The target is a CdiI immunity protein domain-containing protein from Neisseria.

Target sequence: MKKDFIVYGQEQRDIVAGGISAVAAVLLEGSEESKRSLLFCLDYYLDPYYGCLHPDSDGIFILLQQCFLTEPSSEVRADIMQLLSDYCDCPLDVLRRYLPDVPKEWREDVLRLLAEP

Starting binder sequence: QNYAMPSTEALRHFRAFRRVFRREGPRAGVRALEAILREIEDEEDREAVLASAREYLAINGLDYEELR

Co-folded model of the target and the binder:
């Protein structure tokens, strides 16, 4: 099977340091590769056990839900879902409110996520 | 200063380990890691997942060999 390396570095860390508007610019307008690298970088800033939790992590979770609803790439949608599933313990109000807009192939996964405590 | 995973599958496995670690604690996380490593057939993926997990444990002041 062909390897599909996922890499992030200083470029992605700088985007995260630029705040939620810089993150949004990439997640809404960037290439699939740029989005995937940034989402991989967000692992570091959203997992509290790395000790670098982003000060606007709640805002990032809101942004991730918004991006999920409009993202054309199945792979990027999967990356977003993993971050939400792994780290978000707040209400997923955007996905809950706009559930009819969730792509049909993701409806069961989103419903399962919304049902978790 | 770059962080890389050799595949999407390797990253999913590493995240699965961290999920158990975070939700159930370090020992449960290491037990999950050992089960995950037995299921990975690709040597490069297995080595990357283990290396990443050791680093994650070390960041938290923990040692894989002591928790096994």
């Amino acid at each position: 099977m062909k390897k599909d390396f996922i890499v992030y570095g200083q470029e992605q860390r700088d985007i995260v340091a630029g705040g939620i508007s810089a993150v949004a610019a990439v997640l809404l307008e960037g290439s699939e590769e740029s989005k995937r690298s940034l989402l991989f970088c967000l692992d570091y800033y959203l997992d509290p056990y790395y000790g670098c939790l982003h000060p606007d992590s709640d805002g990032i979770f809101i942004l991730l839900q918004q991006c999920f609803l409009t993202e054309p790439s199945s792979e990027v949608r999967a990356d977003i879902m993993q971050l939400l599933s792994d780290y978000c313990d707040c209400p997923l109000d955007v996905l809950r409110r706009y559930l009819p807009d969730v792509p049909k192939e993701w409806r069961e996964d989103v419903l399962r996520l919304l049902a978790e405590p | 200063q770059n962080y890389a995973m050799p595949s999407t599958e390797a990253l999913r496995h590493f995240r699965a380990f961290r999920r158990v670690f975070r939700r159930e604690g370090p020992r449960a996380g290491v037990r999950a890691l050992e089960a995950i490593l037995r299921e990975i057939e690709d040597e490069e993926d297995r080595e990357a997942v283990l290396a990443s997990a050791r680093e994650y444990l070390a960041i938290n002041g923990l040692d894989y060999e002591e928790l096994r």

All structures and outcomes below are computed predictions, plausible but untested by experiment.

## Variant 1: Tyr56Asn

Q: With the starting binder as the reference, what does Tyr56Asn do in its third helix?

A: Predicted binding is much weaker. The tyrosine hydrogen-bonds to target Asp47 and rests against target Tyr49 and Tyr50. With asparagine, the binder cannot be placed reliably, which suggests that a short amide is no substitute for the ring in this aromatic patch.

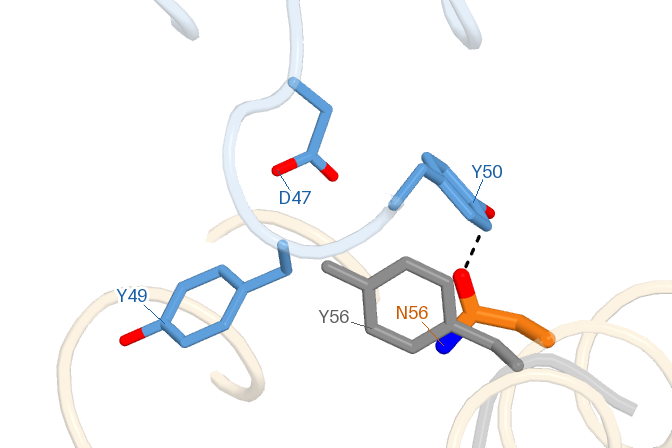
Tyr56Asn, with the old side chain in gray, the new one in orange, and target Asp47, Tyr49 and Tyr50 in blue. Dashes in these pictures mark polar contacts in a single prediction; some don't hold up in repeat predictions, and the text doesn't count them.

## Variant 2: Thr8Lys + Arg22Lys

Q: How does Thr8Lys + Arg22Lys fare in the binder's first helix?

A: The pair is predicted to weaken binding. Lys8 gives up threonine's side-chain hydrogen bonds to target Asp4 and Arg36 and brings a positive charge near that arginine. Lys22 still touches target Tyr49 but loses Tyr87. Either mutation could be responsible.

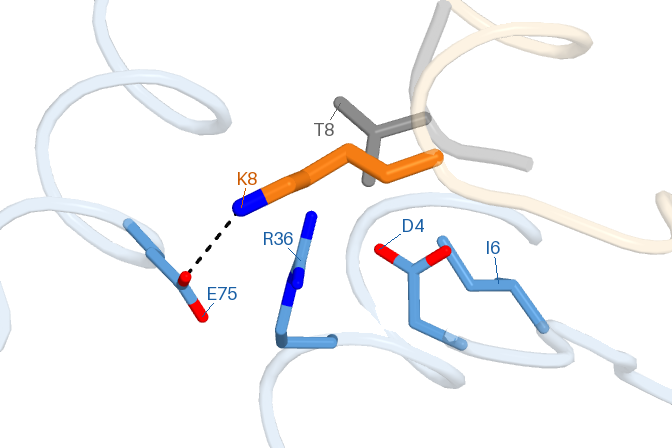
Thr8Lys beside target Asp4, Ile6 and Arg36.

## Variant 3: Met5Phe

Q: What follows from Met5Phe in the binder's strand?

A: Predicted binding is much stronger, and this variant becomes the reference. Like methionine, phenylalanine pairs its backbone with target Ile6 and leans on target Phe40. Binder Thr8 and Leu11 now also reach Ile6, and Thr8 settles against target Asp4 while losing its bond to Arg36. The rigid ring probably fits this hydrophobic patch more snugly.

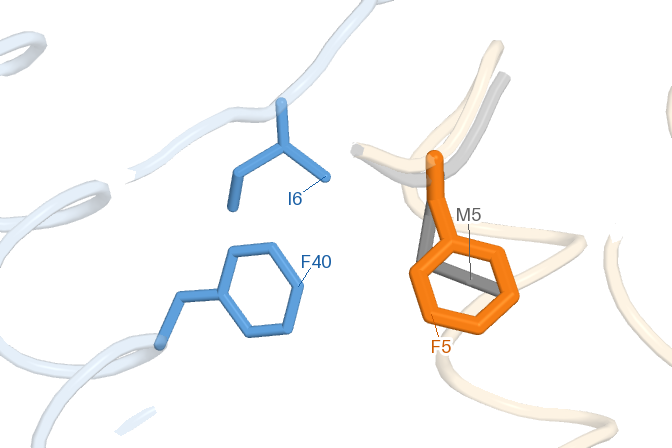
Met5Phe with target Ile6 and Phe40.

## Variant 4: Pro6Trp

Q: What does Pro6Trp do in the loop after the binder's strand?

A: It reduces predicted binding. Proline only grazes the target, whereas tryptophan reaches target Phe40 and takes over the backbone bond to target Ile6 from binder Phe5. Binder Ala4 loses target Phe5 and Val7, so the new contacts seem to come at the price of a displaced strand.

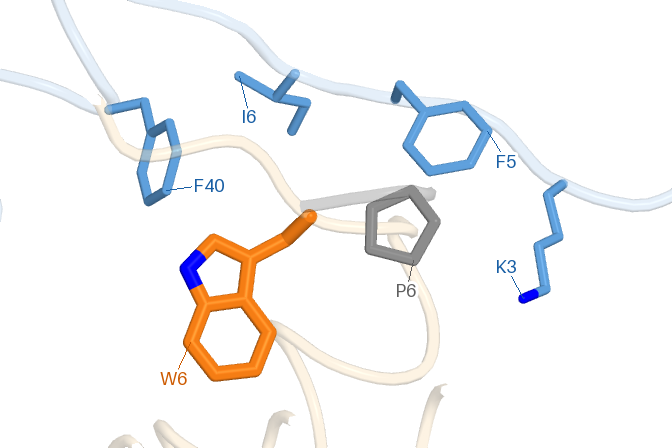
Pro6Trp near target Lys3, Phe5, Ile6 and Phe40.

## Variant 5: Pro6Asp

Q: And a small, acidic residue in the same place, Pro6Asp?

A: This is a far poorer predicted binder. Aspartate touches target Phe5, but binder Ala4 loses that contact, binder Asn2 leaves target Val7, and binder Thr8 loses a backbone hydrogen bond to target Asp4. Proline's stiffness may be what holds these neighbors in position.

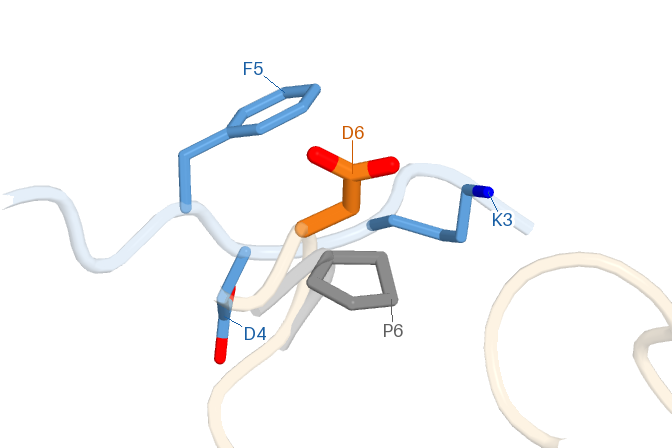
Pro6Asp beside target Lys3, Asp4 and Phe5.

## Variant 6: Arg18Lys

Q: How does the binder respond to Arg18Lys in its first helix?

A: Predicted binding is improved, and Lys18 joins the reference. It keeps the salt bridges to target Asp43 and Asp47 and the hydrogen bond to Tyr87, though it no longer touches Tyr50. Binder Arg22 gains its own salt bridge to Asp47, perhaps because the slimmer lysine leaves it room.

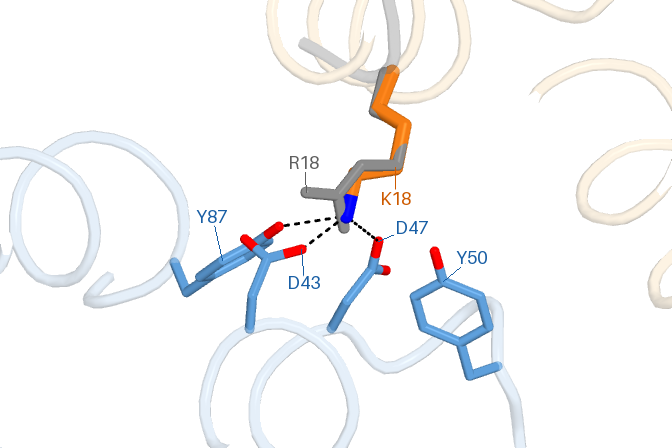
Arg18Lys among target Asp43, Asp47, Tyr50 and Tyr87.

## Variant 7: Asn2Asp

Q: What is the effect of Asn2Asp, near the binder's N-terminus?

A: Predicted binding is essentially unchanged, and the reference keeps Asn2. The two similarly shaped side chains both lie against target Val7, and the added charge appears to matter little.

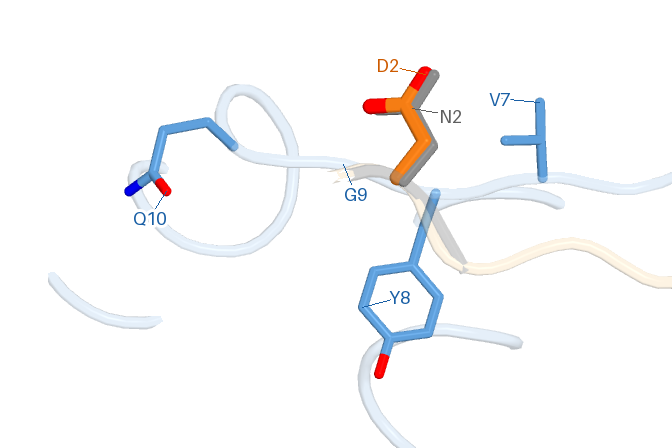
Asn2Asp alongside target Val7, Tyr8, Gly9 and Gln10.

## Variant 8: Phe5Met + Phe14Trp

Q: What if Phe5Met + Phe14Trp restores the binder's methionine and enlarges a ring in its first helix?

A: The result is expected to be a weaker binder. Phe14 only brushes target Tyr50, while Trp14 reaches target Phe40, Asp43 and Tyr44. However, binder Ala4 loses target Val7, and binder Thr8 loses backbone pairing with target Asp4. Variant 3 points to the removal of binder Phe5 as a likely cost, but tryptophan's own effect is unknown.

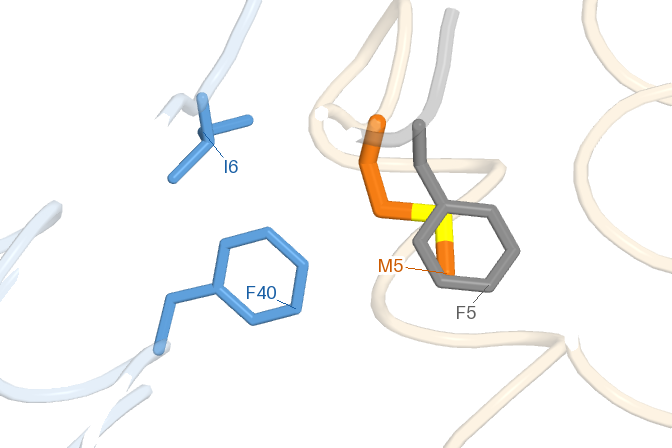
Phe5Met with target Ile6 and Phe40.

## Variant 9: Arg15Asn

Q: What happens when Arg15Asn makes a position in the binder's first helix neutral?

A: Predicted binding stays about the same, and the reference stands. Asparagine keeps the contact with target Gln82 but loses the salt bridge to target Asp43. Binder Thr8 also trades some contacts for a hydrogen bond to target Arg36. The bridge seems dispensable, possibly because binder Lys18 also pairs with Asp43.

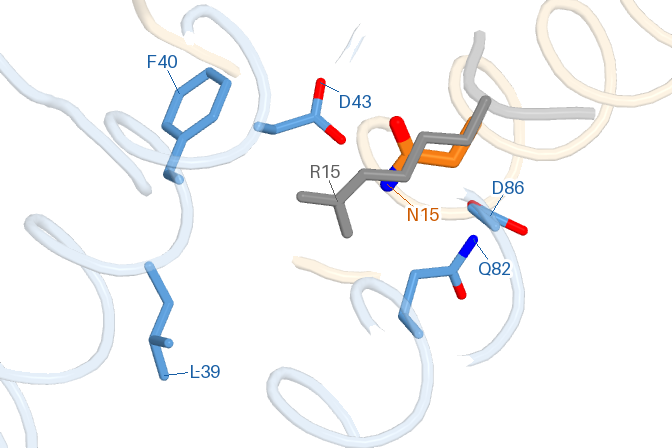
Arg15Asn near target Asp43, Gln82 and Asp86.

## Variant 10: Leu11Lys

Q: How does Leu11Lys fare, one turn earlier in that helix?

A: Predicted binding is weaker. Leucine nestles against target Ile6 and Phe40, while lysine keeps only Phe40. Binder Arg15 also switches its salt bridge from target Asp43 to Asp86. A charged group is probably a poor match for this nonpolar surface.

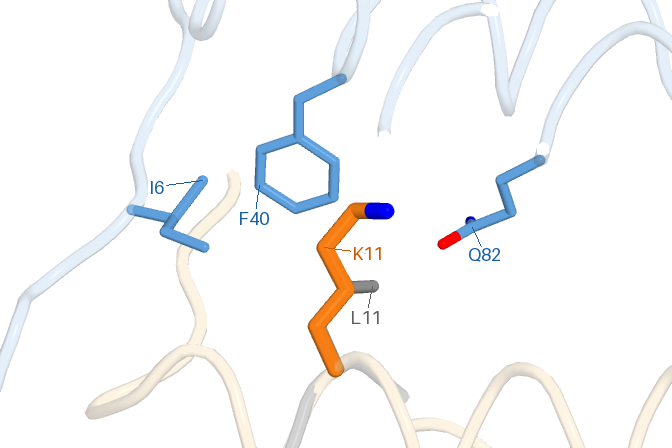
Leu11Lys with target Ile6, Phe40 and Gln82.

## Variant 11: Asn2Val

Q: What does the hydrophobic mutation Asn2Val do to the binder?

A: It is predicted to weaken binding. Valine touches target Val7 just as asparagine does, and the distant binder Arg15 loses some contact with target Asp43. These contacts offer no clear explanation.

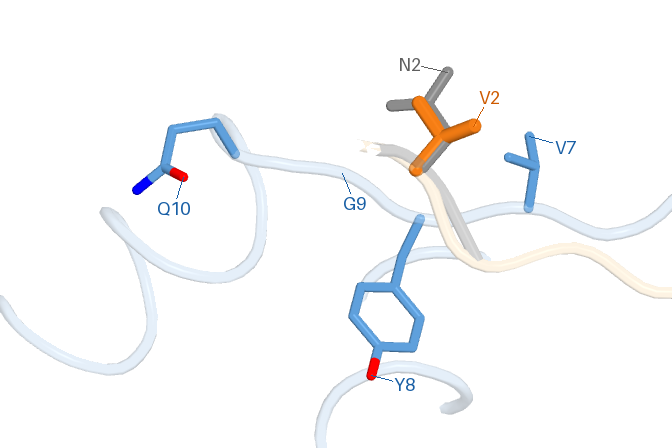
Asn2Val alongside target Val7, Tyr8, Gly9 and Gln10.

## Variant 12: Pro6Leu + Ser7Arg

Q: What comes of Pro6Leu + Ser7Arg, between the binder's strand and first helix?

A: Predicted binding is reduced. Leu6 forms a backbone bond to target Ile6, and binder position 7 moves from target Lys3 to target Phe5. Binder Ala4 now pairs with target Tyr8, while binder Gln1 loses target Arg13. The strand appears to slip out of register, recalling Pro6Trp, although the two mutations cannot be judged separately.

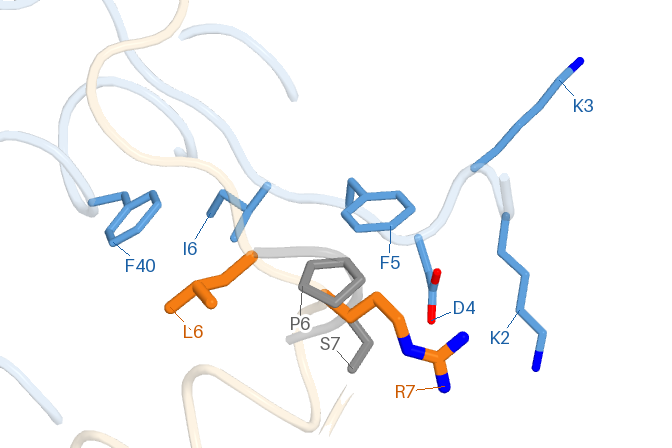
Pro6Leu + Ser7Arg near target Lys3, Phe5, Ile6 and Phe40.

## Variant 13: Thr8Ser

Q: What happens when Thr8Ser removes a methyl group at the start of the binder's first helix?

A: The variant is a poorer predicted binder. Serine still hydrogen-bonds to target Asp4, but loses threonine's backbone pairing with it and the close fit against target Asp4 and Ile6. The methyl group likely helps seat this end of the helix.

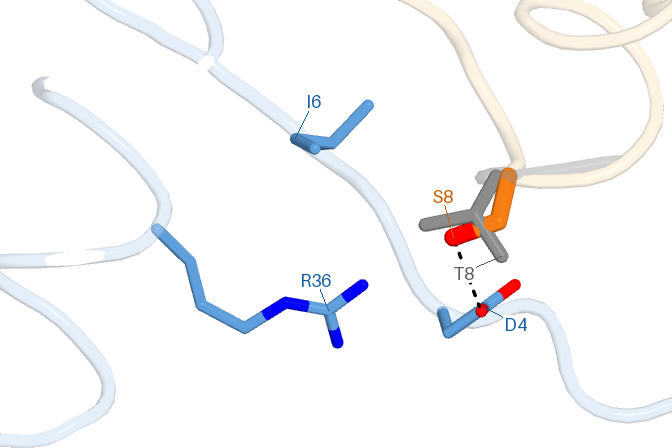
Thr8Ser beside target Asp4, Ile6 and Arg36.

## Variant 14: Leu11Ile + Tyr56His

Q: How does Leu11Ile + Tyr56His, spanning the binder's first and third helices, turn out?

A: Predicted binding is far weaker. No dependable arrangement of the complex emerges, so the new contacts are unknown. Variant 1 casts suspicion on removing tyrosine from beside target Asp47, Tyr49 and Tyr50, but isoleucine may also fit target Ile6 and Phe40 less well than leucine.

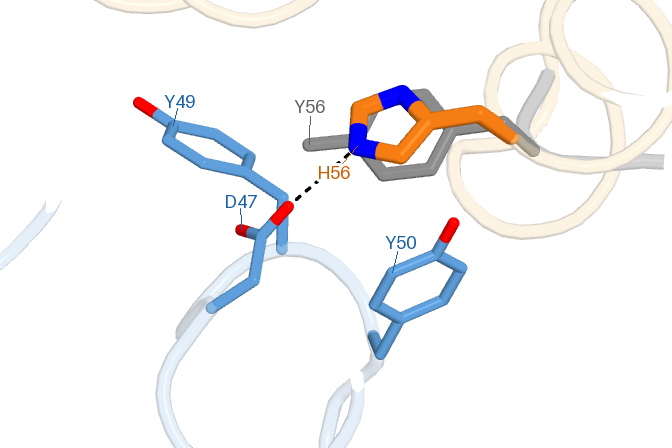
Tyr56His with target Asp47, Tyr49 and Tyr50.

## Variant 15: Arg15Gln + Arg19Lys

Q: What does Arg15Gln + Arg19Lys do on adjacent turns of the binder's first helix?

A: The pair is predicted to strengthen binding, and both mutations enter the reference. Gln15 replaces the salt bridge to target Asp43 with a hydrogen bond and stays against Gln82. Lys19 keeps the bridge to target Asp86 and adds a hydrogen bond to Ser85. Binder Arg12 also gains a bridge to target Asp79 and contact with Gln82. This wider polar network may explain the gain, which belongs to the pair as a whole.

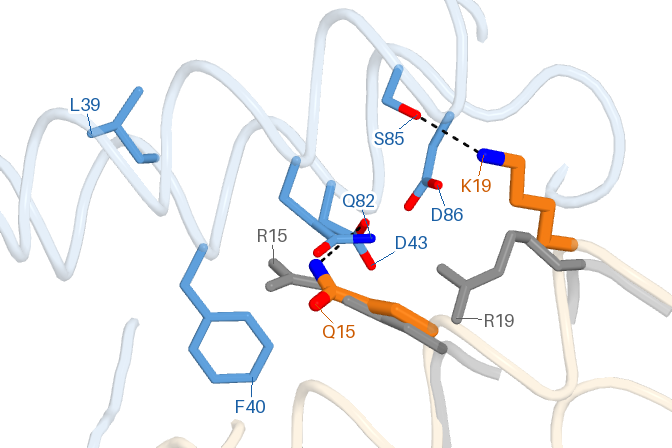
Arg15Gln + Arg19Lys among target Asp43, Gln82, Ser85 and Asp86.

## Variant 16: Gln15His

Q: What if Gln15His puts a ring in place of the binder's new glutamine?

A: Predicted binding is weaker, so Gln15 stays. Histidine touches target Gln82 but loses Asp43, and binder Arg12 parts from Gln82. Asparagine also loses Asp43 in variant 9, without evident cost, so the ring's bulk or its changed neighbors may matter here.

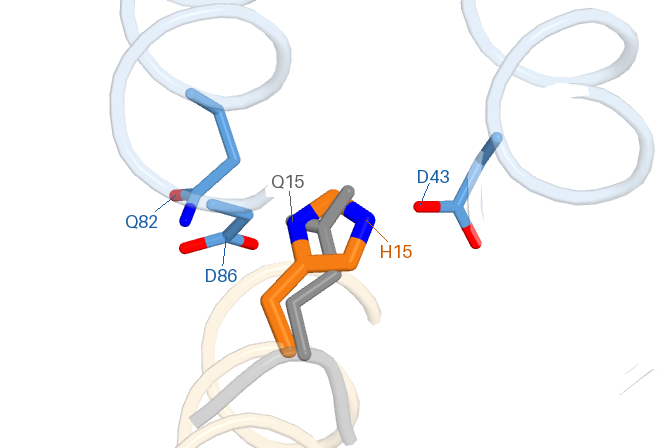
Gln15His near target Asp43, Gln82 and Asp86.

## The resulting design

The best design is variant 15, which carries Met5Phe + Arg15Gln + Arg18Lys + Arg19Lys and is expected to be a much stronger binder than the starting sequence.

Final binder sequence: QNYAFPSTEALRHFQAFKKVFRREGPRAGVRALEAILREIEDEEDREAVLASAREYLAINGLDYEELR

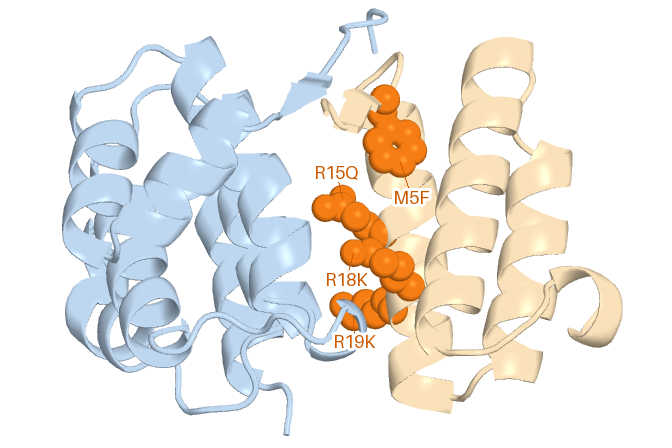
The whole final complex, with the target in pale blue, the binder in pale orange and the mutated side chains as orange spheres.

## What this target wants

The predictions favor a binder strand that pairs with target Ile6 and Tyr8, with phenylalanine at binder position 5 and leucine at 11 against target Phe40. Binder Pro6 and Thr8 appear to keep this region aligned. At the target's Tyr49 and Tyr50 patch, they favor tyrosine at binder position 56, which offers both a ring and a hydrogen bond to target Asp47.

Facing target Asp43, Asp47 and Asp86, the preferred binder presents positive side chains: Lys18, Lys19 and Arg22. Binder position 15 need not be charged, and glutamine does well there in combination with Lys19.

The predictions argue against replacing binder Pro6 or Tyr56, trimming Thr8, or placing lysine at 11, valine at 2 or histidine at 15. New contacts that displace the strand are also best avoided.